Scientist: The target is a bacterial DUF1858 domain-containing protein: MKITKDMVVEDVLSKYPETLDVFAKQGHCFGLLANPVARKSLAKLVTVETACKLHFIDLEKLLRELNEAVGKK

The starting antibody Fv, with heavy (HC) and light (LC) chains each numbered sequentially, is: VH: QVQLVQSGAEVKKPGASVKVSCKASGYTFTDYWINWVRQAPRQGLEWMGMINPNDGETRYAQKFKDRVTMTRDTSTSTVYMELSSLRSEDTAVYYCARLVSLLEPDPGRSYWGQGTLVTVSS VL: DIVMTQTPLSLSVTPGQPASISCRSSESLVGEDGISLLYWYLHKPGQPPQLLIYLASFRASGVPDRFSGSGSGTDFTLKISRVEAEDVGVYYCMQILQRPLTFGGGTKVEIK

Here is the predicted structure of the unmutated complex.
């Protein structure tokens, strides 16, 4: 599994740019990650797990979708 | 620019129901959970539950699970909280709130409605 | 449920003096990123709760720098370096780690 709950959100996006679409599909303002200003915010501080808790998002579902997206490369 | 505007104060008798509205503006309504919090006189803040306006999913505190219903209307960007079988101890100010979002340009903001006083008296 | 315990229950403070409020959670609120899912609110009569501190230590927009938050894991502190008349109200900590979201019992701050 390439992407884990403990990775910082900005690091995931930098290492795997294809994951941006997966994040944006969640709604819950994750679509703002396409905006460079929004990516300067807490995305540099928080892990995938913390972001899910702040936005009440199903962590396991998101991790599965992120890893599926990078597995297709 | 983000606003949550609640319906006006209500006076109810024990056993009745109340439905409080919370109209959102200034942001994409379906992108954020709306939480409901109340405060009874001389008591602390108490979380009642929350609703995801995107699909209508709800989470209720166990204390209110059998008496509370939260709904939304995406065409009017409005959430509703209905509390049934009212008792005198349900007298409180009821707030809707959109909590801090990680990914906003200014994440240090949270938005609360102005509050709705519900008085339950015989 | 995560229980949030605040001390003291009330404070009576001479204007211009510091105040300190403690909040303890029954479970750790810190994640691997070092971020604690802990908020501080001030609730003044007739107004909605006002966010002061988010994620334990970040000051909310528009909040004066005399307010600061510290702590991690289970023990948290809100400090007011010099209490002013406008700071009167009830202070609450709140955790957002898990549902139900829970508040501390509140700390009433008064001017003596």
């Amino acid at each position: 599994m390439k992407i884990t709950k403990d990775m910082v959100v900005e690091d995931v996006l930098s290492k795997y740019p294809e994951t941006l679409d997966v994040f944006a599909k969640q709604g819950h303002c994750f679509g703002l990650l396409a905006n460079p200003v929004a990516r300067k915010s807490l995305a540099k501080l928080v892990t995938v797990e913390t972001a899910c808790k702040l936005h009440f998002i199903d962590l396991e579902k998101l991790l599965r979708e992120l890893n599926e997206a990078v597995g297709k490369k | 620019q983000v606003q949550l505007v609640q319906s006006g104060a209500e006076v109810k008798k024990p056993g009745a129901s109340v439905k409080v509205s919370c109209k959102a503006s200034g942001y994409t309504f379906t992108d954020y959970w709306i939480n409901w919090v109340r405060q009874a006189p001389r008591q602390g803040l108490e979380w009642m539950g929350m609703i995801n306006p995107n699909d209508g999913e709800t989470r209720y505190a166990q204390k209110f699970k059998d008496r509370v219903t939260m709904t939304r209307d995406t065409s009017t960007s409005t959430v509703y909280m209905e509390l049934s079988s009212l008792r005198s101890e349900d007298t409180a100010v009821y707030y809707c709130a959109r909590l801090v979002s990680l990914l906003e340009p200014d994440p240090g903001r949270s938005y609360w409605g102005q509050g709705t006083l519900v008085t339950v008296s015989s | 449920d995560i229980v949030m315990t605040q001390t003291p229950l009330s404070l009576s403070v001479t204007p211009g003096q510091p105040a300190s409020i403690s909040c303890r959670s029954s479970e750790s609120l810190v994640g691997e990123d070092g971020i604690s899912l802990l908020y501080w609110y001030l609730h003044k009569p007739g107004q909605p709760p006002q966010l002061l501190i988010y994620l334990a230590s970040f000051r909310a927009s528009g909040v004066p720098d005399r307010f600061s938050g510290s702590g991690s894991g289970t023990d948290f502190t809100l400090k007011i370096s010099r209490v002013e008349a406008e700071d009167v109200g009830v202070y609450y900590c709140m955790q957002i780690l898990q549902r139900p979201l829970t508040f501390g019992g509140g700390t009433k701050v008064e001017i003596k």

Colleague: All structures and effects here are computed predictions, plausible but untested by experiment.

Scientist: What does HC D31M + LC L37Q do? HC D31 grazes target G27, H28 and C29, while LC L37 rests against target K53 and L54.

Colleague: The pair is predicted to weaken binding. Neither new side chain can be placed reliably. Polar glutamine may suit target L54 less well than leucine does, but the two mutations cannot be separated.

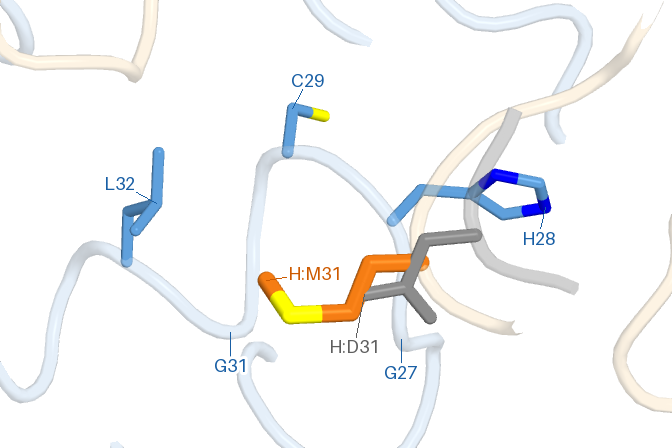
HC D31M near target G27, H28, C29 and L32, with the old side chain gray, the new one orange and target residues blue. Throughout, dashed lines are the polar contacts of just the one model drawn; the text follows the consensus of the predictions, so the two can differ.

Scientist: And HC D31F + LC L37P, replacing the same two residues?

Colleague: The predicted effect is negative, and the geometry is uncertain. Proline might distort CDR-L1 as well as remove the leucine's packing, though the phenylalanine could also contribute.

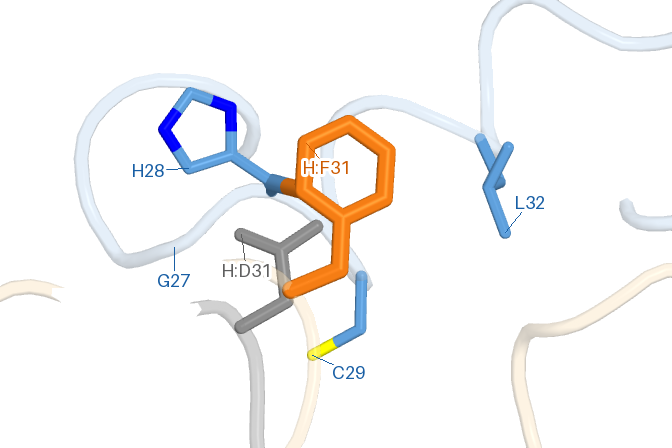
HC D31F beside target G27, H28, C29 and L32.

Scientist: In CDR-L2, LC L55 lies against target L42. What about LC L55W?

Colleague: It is predicted to weaken binding, so the starting design remains the current lead. There is no dependable structure, but tryptophan may be too bulky for this hydrophobic contact.

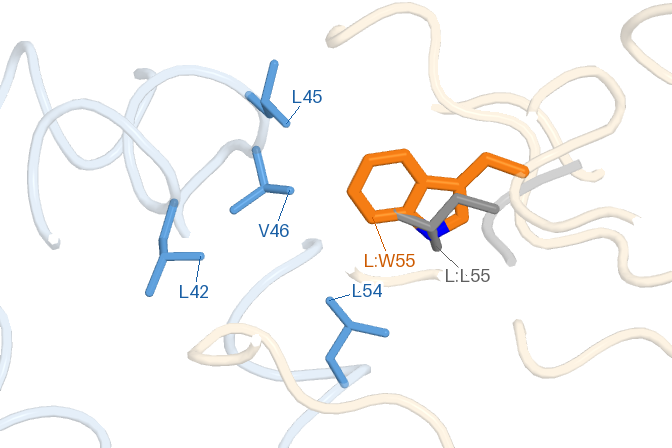
LC L55W with target L42, L45, V46 and L54.

Scientist: Next is LC I96L + LC R99T in CDR-L3. The isoleucine contacts target L54, and the arginine only brushes target F56.

Colleague: The predicted effect is positive, and this mutant becomes the current lead. LC L96 keeps the contact with target L54, and LC T99 settles against target F56. Elsewhere, HC E104 gains contact with target L32, and HC P105 with target A38. A short, uncharged threonine may fit beside the aromatic ring better than arginine, although either mutation could be responsible.

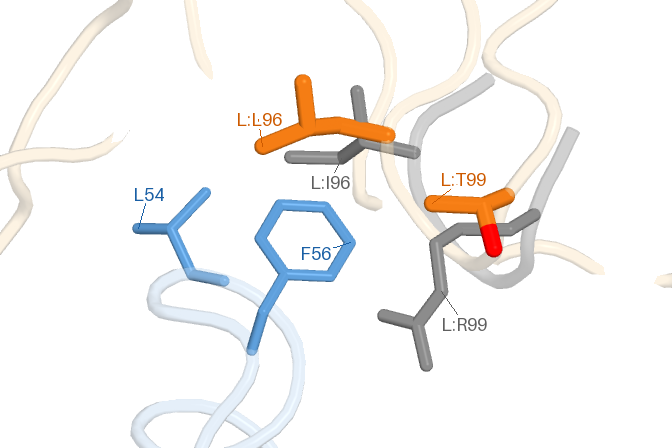
LC I96L + LC R99T with target L54 and F56.

Scientist: How does LC D33I + LC L37H fare? In CDR-L1, LC D33 touches target V46 and T47 and hydrogen-bonds to T47, its backbone and T50. LC L37 contacts target L54.

Colleague: It is predicted to weaken binding greatly. The new positions are unresolved, but an isoleucine side chain cannot make those hydrogen bonds, which is a likely cost. Histidine may add to it.

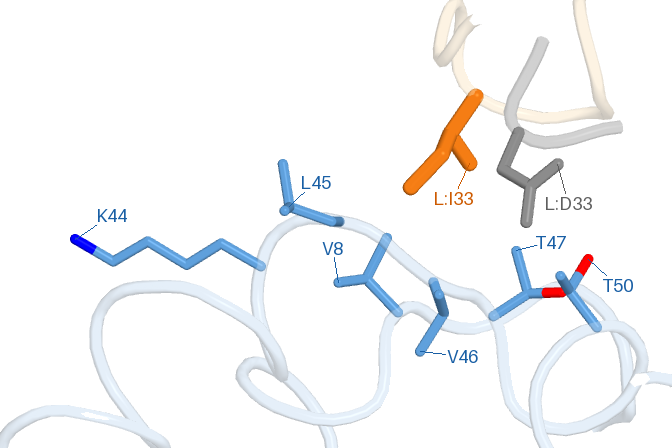
LC D33I near target V46, T47 and T50.

Scientist: Nearby, LC I35 only skims target L45, V46 and T50. What happens with LC I35L?

Colleague: The predicted effect is negative. With no trustworthy placement for the leucine and so little contact beforehand, the contacts do not explain why.

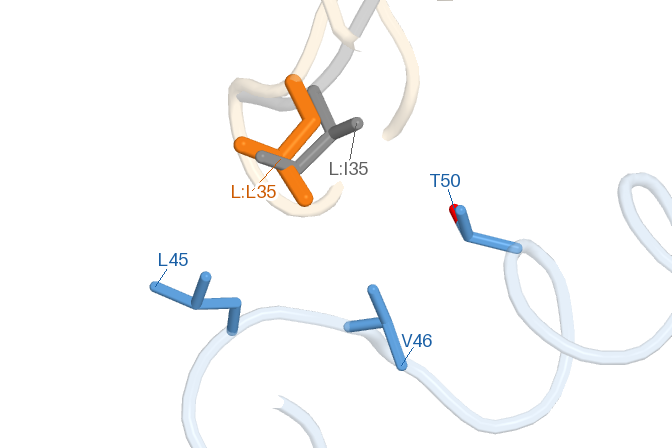
LC I35L beside target L45, V46 and T50.

Scientist: Consider HC W33L + HC E104L. The CDR-H1 tryptophan lies against target F56 and hydrogen-bonds to the backbone of target H55. The CDR-H3 glutamate contacts target C29 and L32.

Colleague: Together they are predicted to weaken binding. HC L33 touches target H28 and F56 without the hydrogen bond, and HC L104 hardly reaches target S41. HC P105 loses target A38, and LC D33 loses target V46. New hydrogen bonds from HC N52 to target H28 and from HC R59 to the target F56 backbone apparently do not compensate.

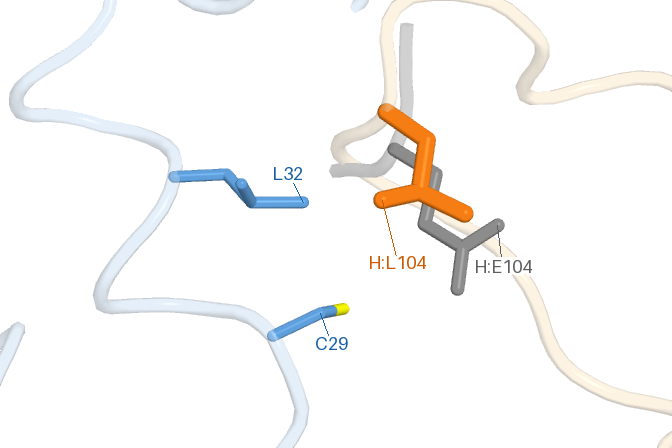
HC E104L with target C29 and L32.

Scientist: What about LC D33W + LC L96Y? The aspartate bonds to target T47 and T50, and the leucine meets target L54.

Colleague: The predicted effect is strongly negative. Neither ring has a reliable position. Losing the aspartate's hydrogen bonds probably hurts, and either large side chain could crowd the interface.

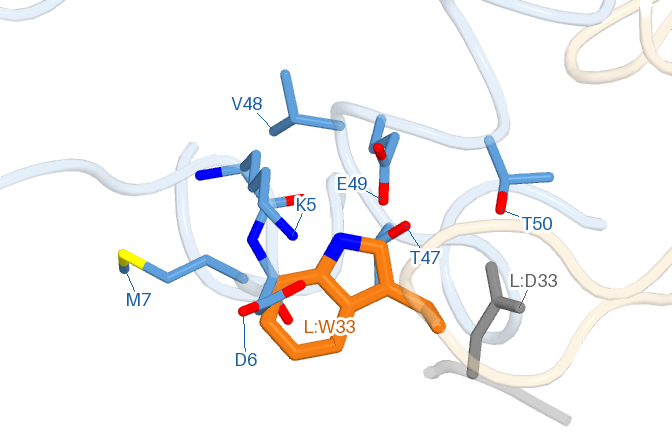
LC D33W, with the mutant laid onto the earlier design's pose, near target D6, T47 and T50.

Scientist: In CDR-H3, HC L102 sits against target L42, V46 and L54. What does HC L102W do?

Colleague: It is predicted to strengthen binding and joins the current lead. The tryptophan keeps those partners, adds target V9, F30, A43, A51 and H55, and hydrogen-bonds to H55. HC L103 picks up target L32, while HC E104 loses target C29 and L32, and HC P105 loses target A38. Filling this largely hydrophobic pocket between helices seems to outweigh those losses.

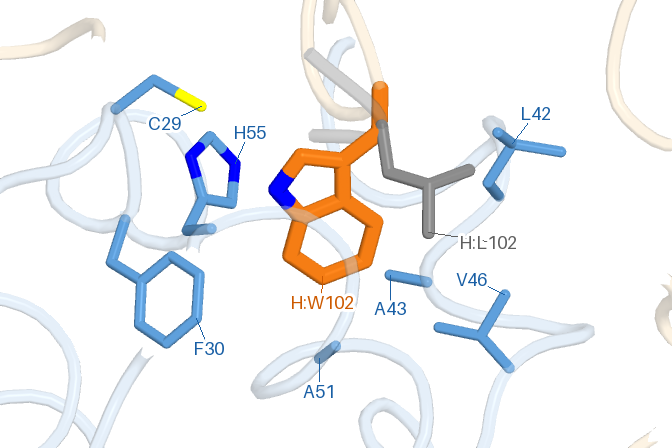
HC L102W among target F30, L42, A43, V46, A51 and H55.

Scientist: And HC L103G + LC L96R? HC L103 contacts target C29, F30, L32 and L33, while LC L96 touches target L54 and F56.

Colleague: This mutant is predicted to weaken binding sharply. The glycine makes no lasting contact, and LC L55 loses target L42. The arginine still meets target F56 and hydrogen-bonds to the target L54 backbone. Lost hydrophobic packing is a likely cause, though the added charge may matter too.

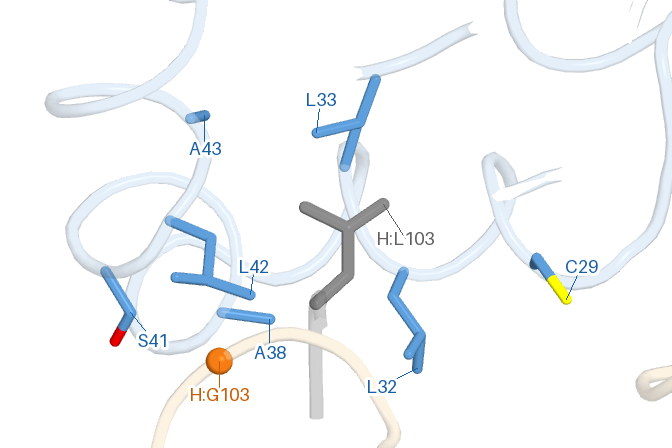
HC L103G near target C29, L32, L33 and L42.

Scientist: HC D31F + HC L103S replaces that same CDR-H3 leucine, plus the aspartate now resting on target H28 and C29. What follows?

Colleague: A large negative effect is predicted. The phenylalanine keeps only target H28, the serine just grazes target L32, and HC W102 loses target F30, A43 and A51. The leucine may help seat its neighbor in the pocket, although no mutant tests it alone.

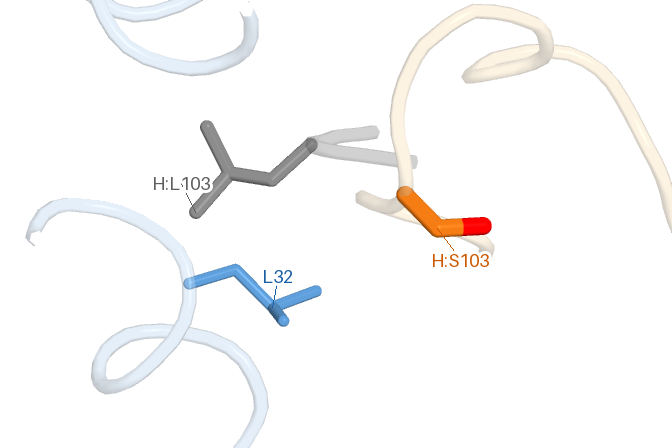
HC L103S beside target L32, with the old binder laid onto the new pose.

Scientist: Next is HC V100Y + HC W102V in CDR-H3. The valine touches target L54, and the tryptophan fills the pocket and bonds to target H55.

Colleague: The pair is predicted to strengthen binding, and both mutations enter the current lead. HC Y100 meets target F56, and HC V102 touches target C29 and H55. HC L103 leaves target C29 and L32 and now occupies the pocket. HC D31 gains a backbone-to-backbone hydrogen bond with target C29, and HC N52 touches and hydrogen-bonds to target H28. The loop seems to reseat, keeping the pocket filled while allowing new polar contacts. Neither mutation can take the credit alone.

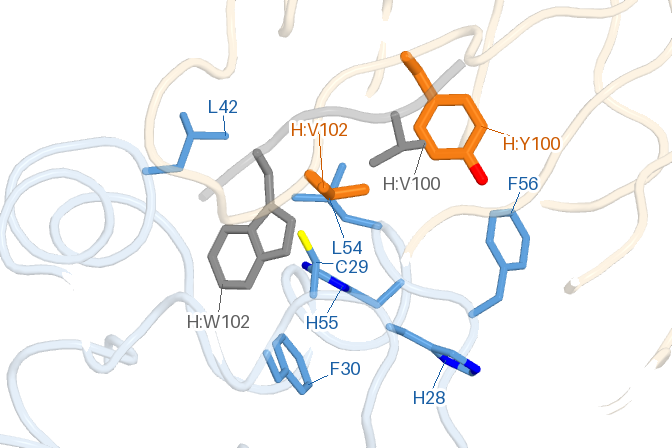
HC V100Y + HC W102V with target H28, C29, L54, H55 and F56.

Scientist: What of HC D31S + HC Y32M? Both CDR-H1 residues lie against target C29, and the aspartate makes that backbone bond.

Colleague: The predicted effect is strongly negative. The serine touches target H28 and C29 without the bond, and the methionine only brushes target C29 and H55. HC N52 loses target H28, and HC Y100 loses target F56. This loosening apparently outweighs the gains, which include a salt bridge from LC E32 to target K5.

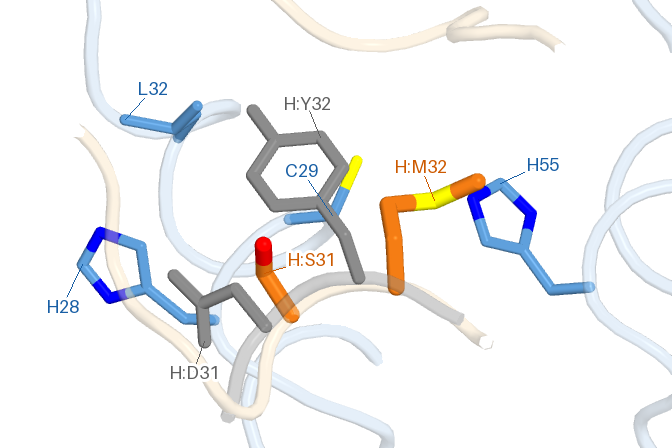
HC D31S + HC Y32M near target H28, C29, L32 and H55.

Scientist: How about HC R59F + HC P105A? The CDR-H2 arginine contacts target F56, and the CDR-H3 proline nestles against target L32, N35, V37 and A38.

Colleague: They are predicted to weaken binding substantially, and the new arrangement is unclear. Alanine may sacrifice both the proline's packing and its stiffening of the loop, but the phenylalanine's share is unknown.

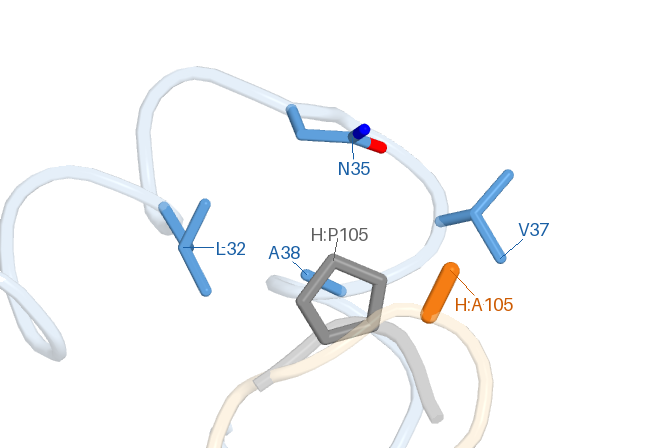
HC P105A with target L32, N35, V37 and A38.

Scientist: What does HC E104L do by itself? In the current lead, the glutamate only skirts target C29, L32, A38 and S41.

Colleague: Its predicted effect is large and negative. The leucine contacts target L32, and HC D31 gains target H28. However, HC N52, Y100 and V102 lose their packing against target H28, F56 and C29, respectively. A hydrophobic residue here may pull the loop out of position, so even a lightly contacting residue can matter.

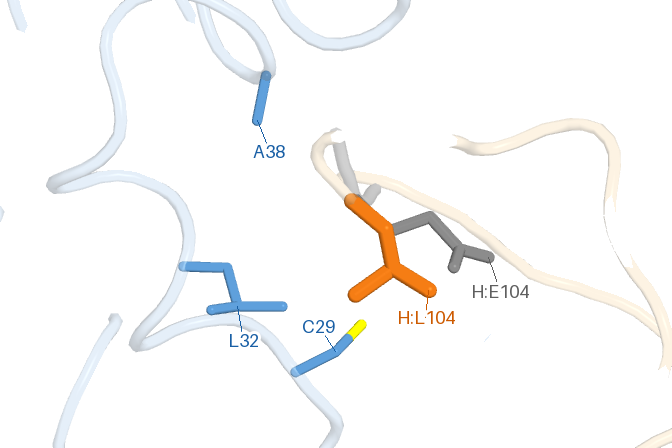
HC E104L near target C29, L32 and A38.

Scientist: Further along CDR-H3, HC P107 rests on target S41 and L42. And HC P107A?

Colleague: That mutation is predicted to weaken binding greatly. Alanine holds no stable contact, and packing against target H28, C29 and F56 is reduced, despite new hydrogen bonds to the backbones of target H28 and L54. The proline probably supplies loop shape as well as contact surface.

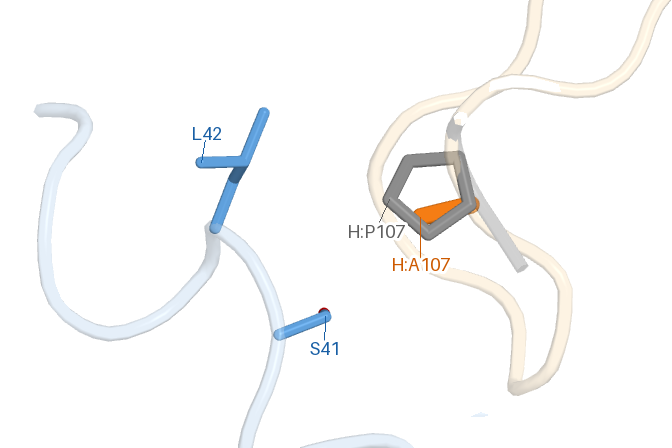
HC P107A beside target S41 and L42.

Scientist: What about HC R59K, where the arginine lies against target F56?

Colleague: Predicted binding is essentially unchanged, and the current lead keeps arginine. Lysine also contacts target F56, suggesting that either long, positively charged side chain serves.

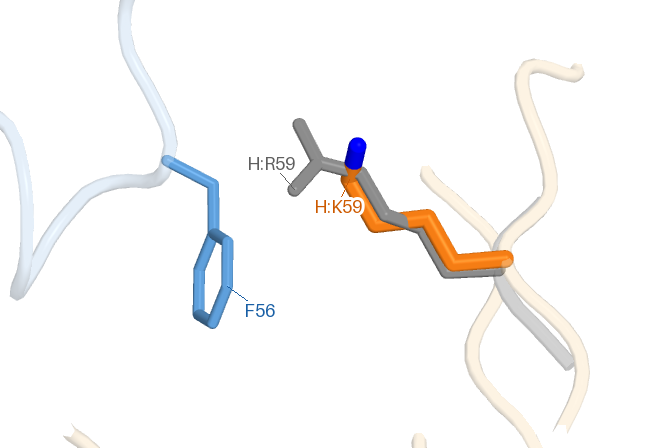
HC R59K with target F56.

Scientist: And HC Y100A + HC V102L? The tyrosine contacts target F56, and the valine target C29 and H55.

Colleague: The predicted effect is strongly negative. Alanine makes no persistent contact, and the leucine meets target L54 instead. LC L101 gains target F56, but HC D31 loses its bond and packing with target C29, and HC N52 its packing with target H28. The tyrosine and valine may jointly support the arrangement that brings those loops close.

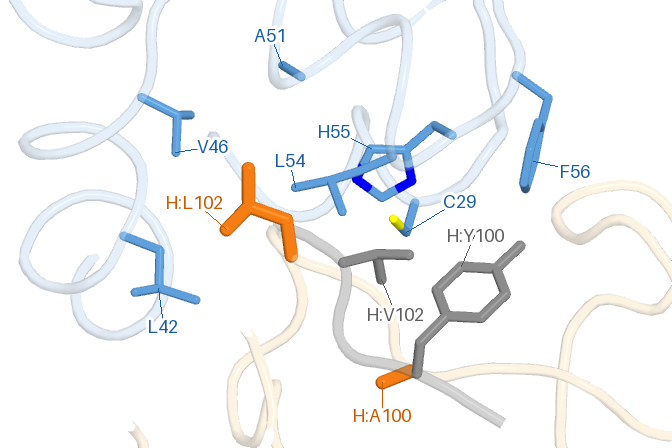
HC Y100A + HC V102L near target C29, L54, H55 and F56.

Scientist: Which design comes out best overall?

Colleague: The one carrying HC V100Y + HC L102V + LC I96L + LC R99T, a combination predicted to strengthen binding greatly over the start: VH: QVQLVQSGAEVKKPGASVKVSCKASGYTFTDYWINWVRQAPRQGLEWMGMINPNDGETRYAQKFKDRVTMTRDTSTSTVYMELSSLRSEDTAVYYCARLYSVLEPDPGRSYWGQGTLVTVSS VL: DIVMTQTPLSLSVTPGQPASISCRSSESLVGEDGISLLYWYLHKPGQPPQLLIYLASFRASGVPDRFSGSGSGTDFTLKISRVEAEDVGVYYCMQLLQTPLTFGGGTKVEIK

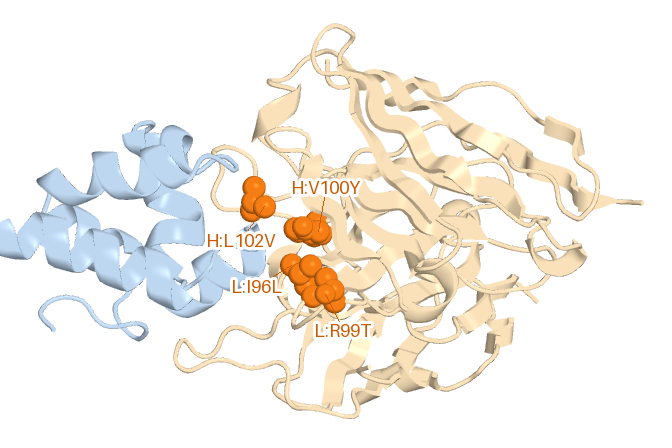
The final complex, with the target pale blue, the binder pale orange and side chains that differ from the start as orange spheres.

Scientist: So what does this target want from a binder?

Colleague: The predictions favor a sizable hydrophobic side chain in the pocket lined by target V9, F30, L42, A43, V46, A51 and H55. HC W102 can fill it, but the best design uses HC L103, alongside a small HC V102 and an aromatic HC Y100. The prolines HC P105 and P107 cover the neighboring surface.

They also favor surrounding target F56 with HC W33, M50, Y100 and an arginine or lysine at HC 59, plus LC L96 and T99. Leucines at LC 37 and LC 55 cover target L54 and L42. Hydrogen bonds flank this core, from LC D33 to target T47 and T50, from the HC D31 backbone to target C29, and from HC N52 to target H28.

Single mutations argue against leucine at HC 104 or LC 35, alanine at HC 107 and tryptophan at LC 55. With less certainty, paired mutations argue against shrinking HC L103 or replacing LC D33, LC L37, HC Y32 or HC P105. Overall, the predictions favor added hydrophobic bulk only where it fits and leaves the surrounding loops well seated.